The target is a *Nocardia* toxin of the RelE/ParE family, part of a type II toxin-antitoxin system.

Target sequence: MRDTTAAKLVQFVGRPLDELRDFPAEAKDEAGHHIYLAQLGDTPPGSKAMPDIGRGVREIRIAENDGWFRVLYIAELKGRVWVLHCFQKKSNQIPKTAKDMGIKRYKLAVDEAKEL

The binder is a nanobody, whose three variable loops are CDR1, CDR2 and CDR3.

Starting sequence: QVQLVESGGGLVQAGGSLRLSCAVSGRTSSSYAVGWFRQAPGKEREFVATISWNRGYTLYADSVKGRFTISRDTAKNMVFLQMNSLKIEDTALYYCAVSDVFAINSTNLLDGVDYWGQGTQVTVSS

The target site includes an N-terminal loop leading into a strand (Val10 to Phe12), and helical surfaces bearing Leu17, Arg21, Lys28, Asp29, His33 and Tyr36. Both chains are numbered sequentially, without antibody numbering conventions.

The structures and every gain or loss in binding are computed predictions, unchecked by experiment. Each step makes substitutions in the reference, the best binder so far, and is compared with it.

## Step 1: positions 55, 59, 111

Changing arginine 55 to asparagine, leucine 59 to isoleucine and aspartate 111 to tryptophan is predicted to destabilize the complex. In the reference, CDR2's Arg55 forms salt bridges with target Asp29 and Glu30, which neutral asparagine cannot do. Leu59 rests on target Ala7, and CDR3's Asp111 only grazes the target. The variant has no reliable pose, so its contacts are unknown.

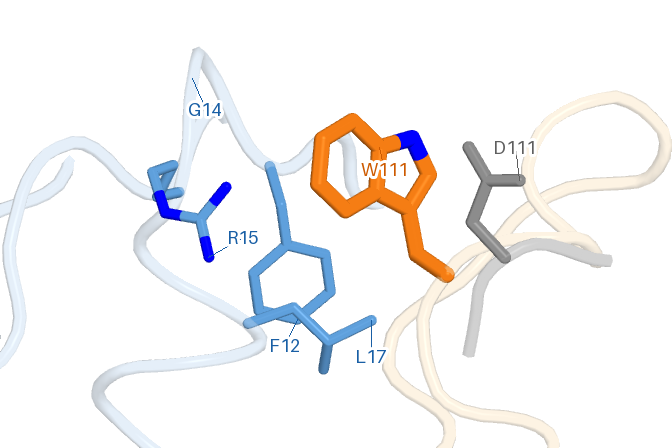
Aspartate 111 to tryptophan, overlaid on the reference pose near target Phe12 and Leu17, with the old side chain gray, the new orange and target residues blue. Here and below, any dashes link polar atoms that lie close in one sampled model; the text goes by what most predictions agree on, which may be fewer bonds.

## Step 2: positions 31, 55, 56

With serine 31 to threonine, arginine 55 to threonine and glycine 56 to serine, the design comes out behind in the prediction. Binder Ser31 and Gly56 make little contact, so losing arginine's charge and its packing on target His33 is a plausible cause, though the pose is too uncertain to tell.

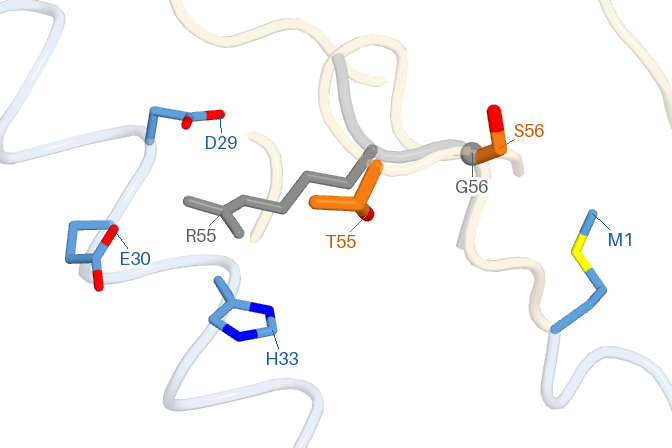
Arginine 55 to threonine and glycine 56 to serine, overlaid on the reference pose near target Asp29, Glu30 and His33.

## Step 3: positions 57, 106, 114

Tyrosine 57 to tryptophan, serine 106 to tyrosine and aspartate 114 to glutamate leave predicted stability about level, and the reference stays. Binder Trp57 still lies against target His33, but loses tyrosine's hydrogen bond to it and the packing on target Tyr36. Tyr106 finds no lasting contact. The pose shifts, and the salt bridge to target Arg21 passes from binder position 114 to Asp100, perhaps compensating. Binder Arg55 lets go of target Asp29 and His33, so those contacts seem dispensable here.

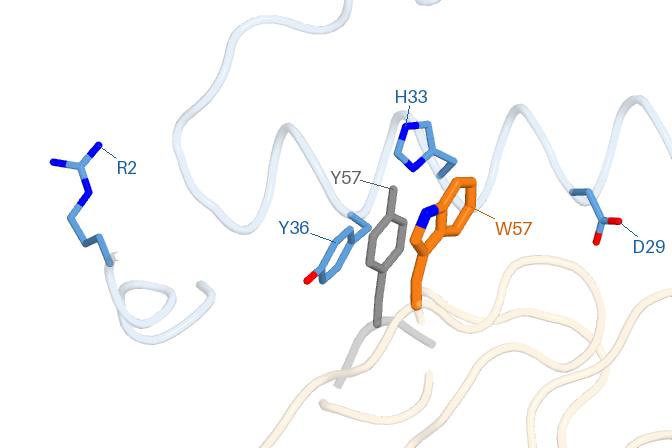
Tyrosine 57 to tryptophan, near target His33 and Tyr36.

## Step 4: positions 55, 57, 113

Arginine 55 to leucine, tyrosine 57 to valine and valine 113 to glutamine are together predicted to destabilize the complex. The new CDR2 side chains can form neither salt bridges nor hydrogen bonds, while binder Val113 only brushes target Arg21. No dependable pose emerges.

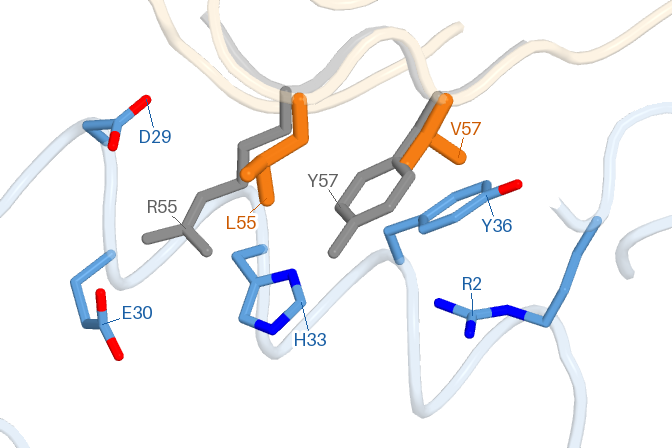
Arginine 55 to leucine and tyrosine 57 to valine, overlaid on the reference pose near target Asp29, His33 and Tyr36.

## Step 5: positions 99, 107, 112

The variant with serine 99 to alanine, threonine 107 to glutamine and glycine 112 to glutamate comes out behind in the prediction. Of these CDR3 residues, only Gly112 holds the target firmly, through a backbone hydrogen bond to Arg21. An acid might seem a natural partner for that arginine, yet this variant cannot be placed with confidence.

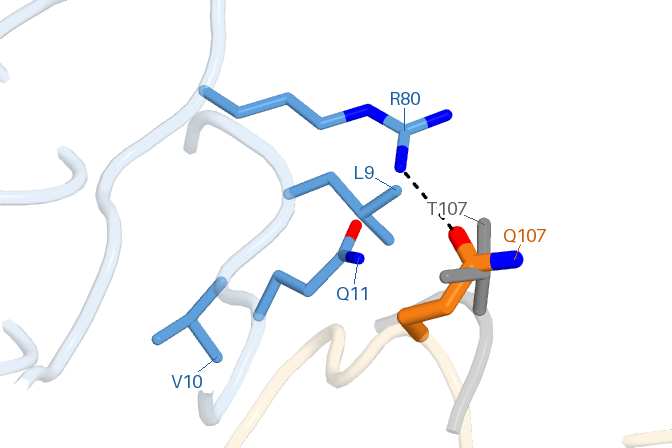
Threonine 107 to glutamine, near target Val10, Gln11 and Arg80.

## Step 6: positions 31, 57, 112

Serine 31 to arginine, tyrosine 57 to proline and glycine 112 to aspartate are predicted to destabilize the complex. The pose is unresolved. Proline may distort CDR2, and CDR1's new arginine could be repelled by target Lys28 as readily as attracted by Asp29.

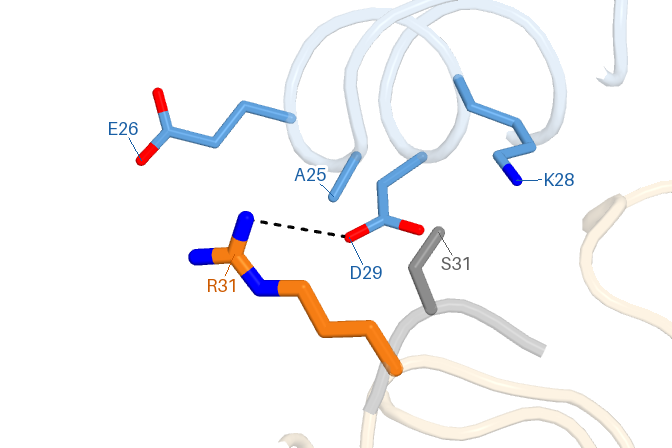
Serine 31 to arginine, near target Lys28 and Asp29.

## Step 7: positions 55, 102, 103

Combining arginine 55 to alanine, phenylalanine 102 to arginine and alanine 103 to lysine puts the design far behind in the prediction. In the reference, CDR3's Phe102 and Ala103 pack against target Tyr36 and Val10. No credible pose is found, but burying charges there is probably costly, on top of losing binder Arg55's salt bridges.

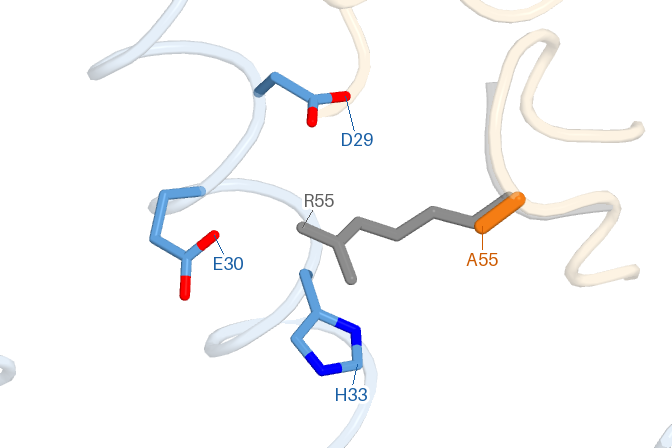
Arginine 55 to alanine, overlaid on the reference pose near target Asp29, Glu30 and His33.

## Step 8: positions 29, 112, 114

Serine 29 to threonine, glycine 112 to lysine and aspartate 114 to isoleucine are predicted to destabilize the complex. Binder Ser29 has no regular partner. The other substitutions bring a positive charge toward target Arg21 and remove the acid paired with it, which may explain why no convincing pose forms.

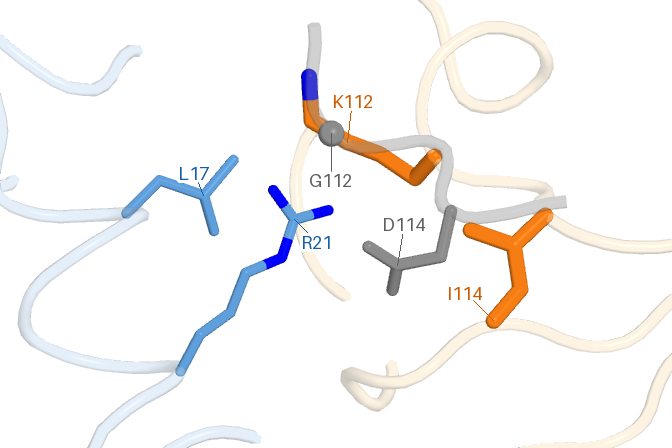
Glycine 112 to lysine and aspartate 114 to isoleucine, near target Leu17 and Arg21.

## Step 9: positions 102, 103, 114

With phenylalanine 102 to leucine, alanine 103 to aspartate and aspartate 114 to arginine, the binder comes out behind in the prediction. Its placement is uncertain. Likely costs are the ring lost beside target Tyr36, an acid near hydrophobic Val10, and a charge reversal facing Arg21.

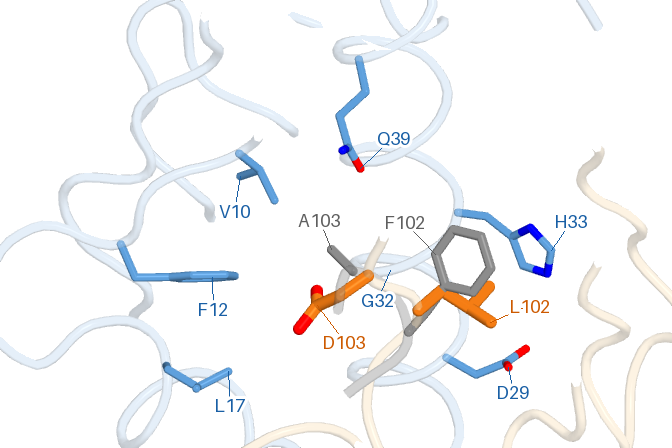
Phenylalanine 102 to leucine and alanine 103 to aspartate, near target Val10, Phe12 and Gly32.

## Step 10: positions 59, 99, 102

Leucine 59 to glutamine, serine 99 to alanine and phenylalanine 102 to serine are predicted to destabilize the complex. Polar side chains replace the hydrophobic ones covering target Ala7 and Tyr36, presumably weakening the packing, though there is no trustworthy pose to inspect. The starting design remains the reference.

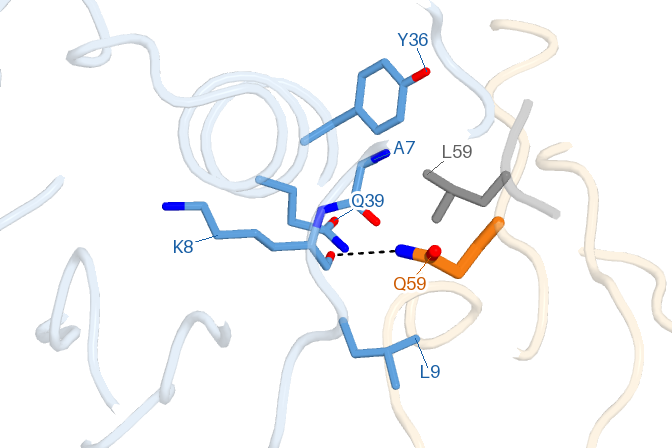
Leucine 59 to glutamine, near target Ala7 and Tyr36.

## Step 11: positions 57, 105, 112

Tyrosine 57 to serine, asparagine 105 to phenylalanine and glycine 112 to isoleucine are predicted to stabilize the complex greatly, and all three enter the reference. Binder Ser57 gives up target His33 but still touches Tyr36. Phe105, like the asparagine, only skims target Leu9 and Val10. Ile112 keeps the backbone hydrogen bond to target Arg21. These contacts do not explain so large a gain, although new hydrophobic side chains may suit the nonpolar surface nearby.

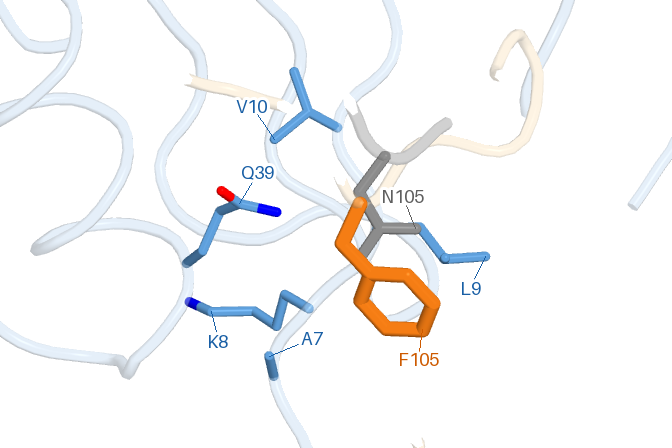
Asparagine 105 to phenylalanine, near target Lys8, Leu9 and Val10.

## Step 12: positions 101, 102, 103

The design with valine 101 to tryptophan, phenylalanine 102 to proline and alanine 103 to proline comes out behind in the prediction. Binder Trp101 adds target Phe12 and Arg21 to valine's partners, Leu17 and Leu20. However, Pro102 leaves target Tyr36 for Lys28 and Gly32, Pro103 hardly engages, and binder Asp100 trades its salt bridge with target Lys28 for a backbone hydrogen bond. The prolines may bend CDR3 unfavorably, outweighing the extra packing.

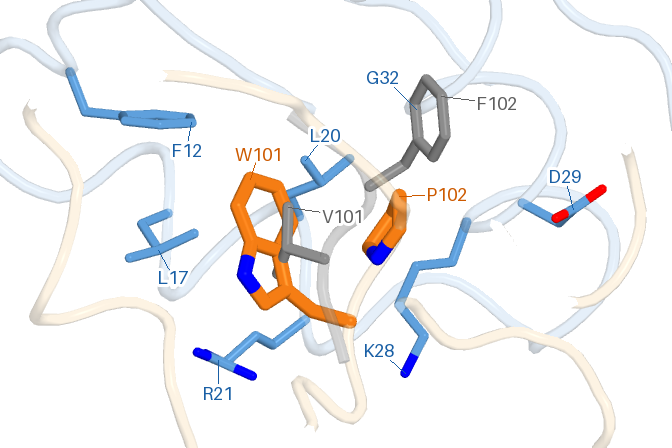
Valine 101 to tryptophan and phenylalanine 102 to proline, near target Phe12, Leu17 and Lys28.

## Step 13: positions 54, 102, 106

Asparagine 54 to isoleucine, phenylalanine 102 to threonine and serine 106 to valine are predicted to destabilize the complex severely. Binder Ile54 and Val106 lose their predecessors' faint contacts. Thr102 no longer reaches target Tyr36, and binder Leu59 also comes away from it, suggesting that the phenylalanine supports a wider hydrophobic patch.

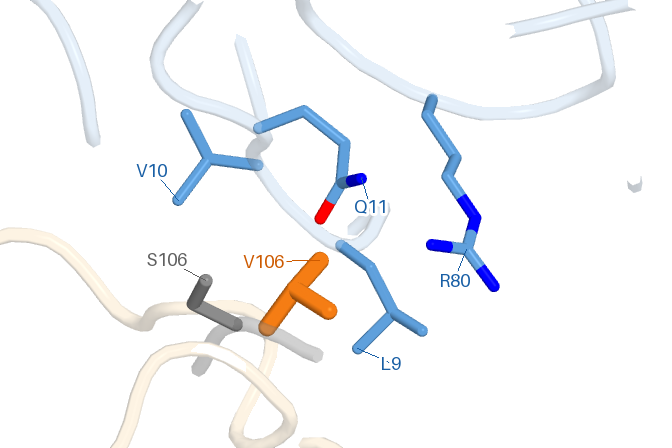
Serine 106 to valine, near target Leu9, Val10 and Gln11.

## Step 14: positions 32, 54, 107

With tyrosine 32 to lysine, asparagine 54 to serine and threonine 107 to valine, the design comes out far ahead in the prediction and becomes the reference. Binder Lys32 now lies against target Asp29, and Ser54 hydrogen-bonds to that acid, which asparagine only grazed. Val107 packs against target Leu9, Gln11 and Arg80 and pairs its backbone with Val10. Valine is shaped like threonine but lacks the hydroxyl, so it may settle more easily against this strand. Either region could account for the gain.

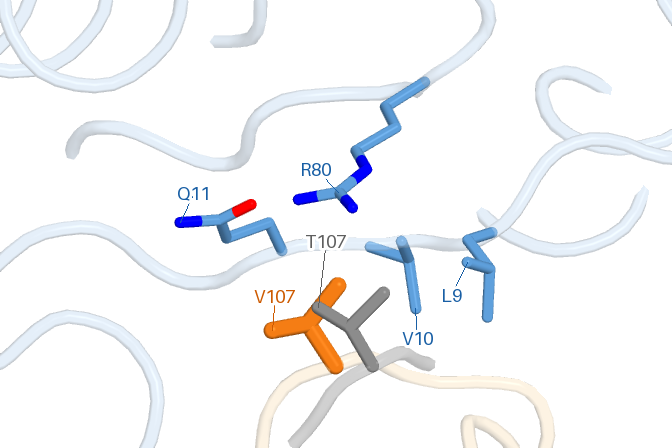
Threonine 107 to valine, near target Leu9, Val10, Gln11 and Arg80.

## Step 15: positions 34, 54, 104

Valine 34 to methionine, serine 54 to arginine and isoleucine 104 to leucine are predicted to stabilize the complex, and all are carried forward. Binder Arg54 replaces serine's hydrogen bond to target Asp29 with a salt bridge and packing, while Ser31 settles against target Lys28 and Asp29. Positions 34 and 104 stay off the interface, making arginine the likeliest contributor, though indirect effects are possible.

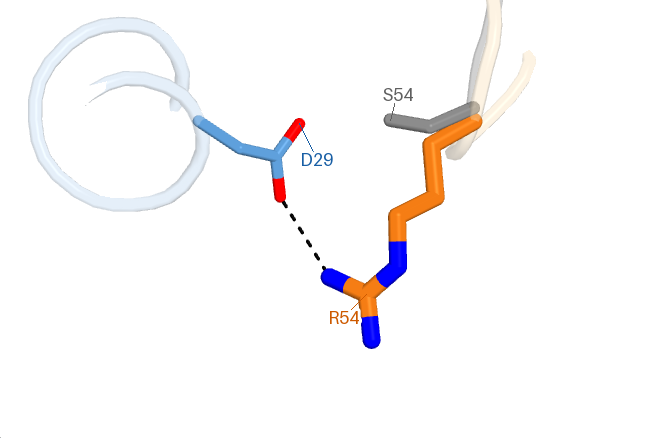
Serine 54 to arginine, beside target Asp29.

## Step 16: positions 57, 102, 106

Serine 57 to arginine, phenylalanine 102 to leucine and serine 106 to aspartate leave the design far behind in the prediction. In the reference, binder Ser57 and Phe102 both meet target Tyr36, and Ser106 hydrogen-bonds to the backbone of target Val10. Arginine may crowd the tyrosine, and aspartate cannot donate a hydrogen bond, but the variant yields no firm pose to check.

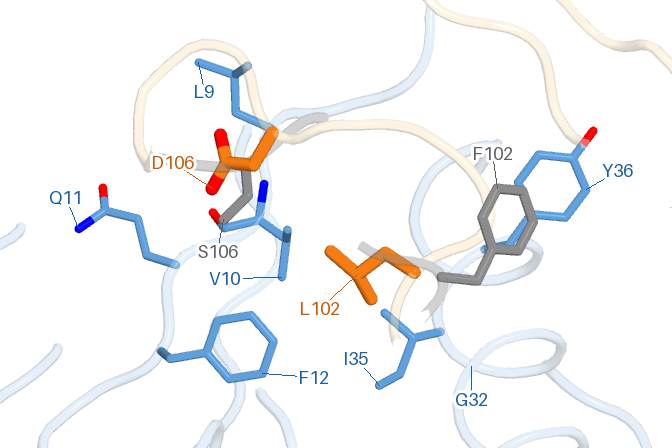
Phenylalanine 102 to leucine and serine 106 to aspartate, near target Val10, Gly32 and Tyr36.

## What the predictions favor

The best design comes from step 15. It is far ahead of the start in the prediction, with a confidently modelled interface.

Final sequence: QVQLVESGGGLVQAGGSLRLSCAVSGRTSSSKAMGWFRQAPGKEREFVATISWRRGSTLYADSVKGRFTISRDTAKNMVFLQMNSLKIEDTALYYCAVSDVFALFSVNLLDIVDYWGQGTQVTVSS

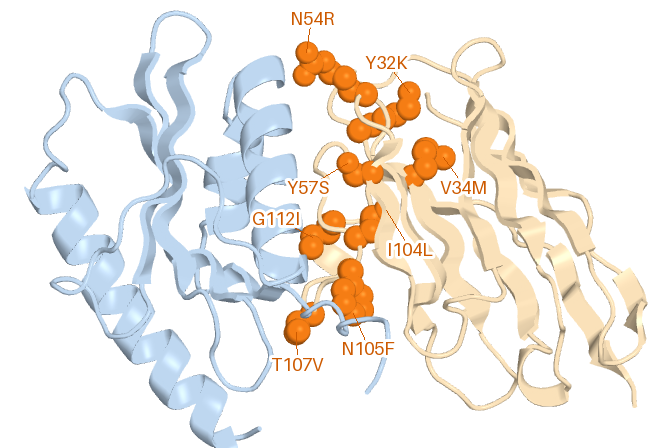
The final complex, with the target pale blue, the binder pale orange and side chains that differ from the start as orange spheres.

Substitutions always came in groups, so single-position preferences are inferences. The predictions favor complementary charges at the helices: binder arginines 54 and 55 against target Asp29, and aspartates 100 and 114 against target Arg21, with binder Asp100 also reaching target Lys28.

They favor hydrophobic packing alongside: binder Phe102 and Leu59 on target Tyr36, accompanied by a small serine at 57, and binder Val101, Ala103 and Ile112 over target Leu20, Phe12 and Leu17. Along the target strand, they favor hydrophobic Phe105 and Val107 in the binder, both paired with the backbone of target Val10, and a hydrogen-bonding serine between them.

The changes to avoid are those found only in designs predicted to bind more weakly: replacing binder Phe102 or Arg55, putting a charge at 103 or 112, removing the acid at 114, and introducing proline into the contact loops.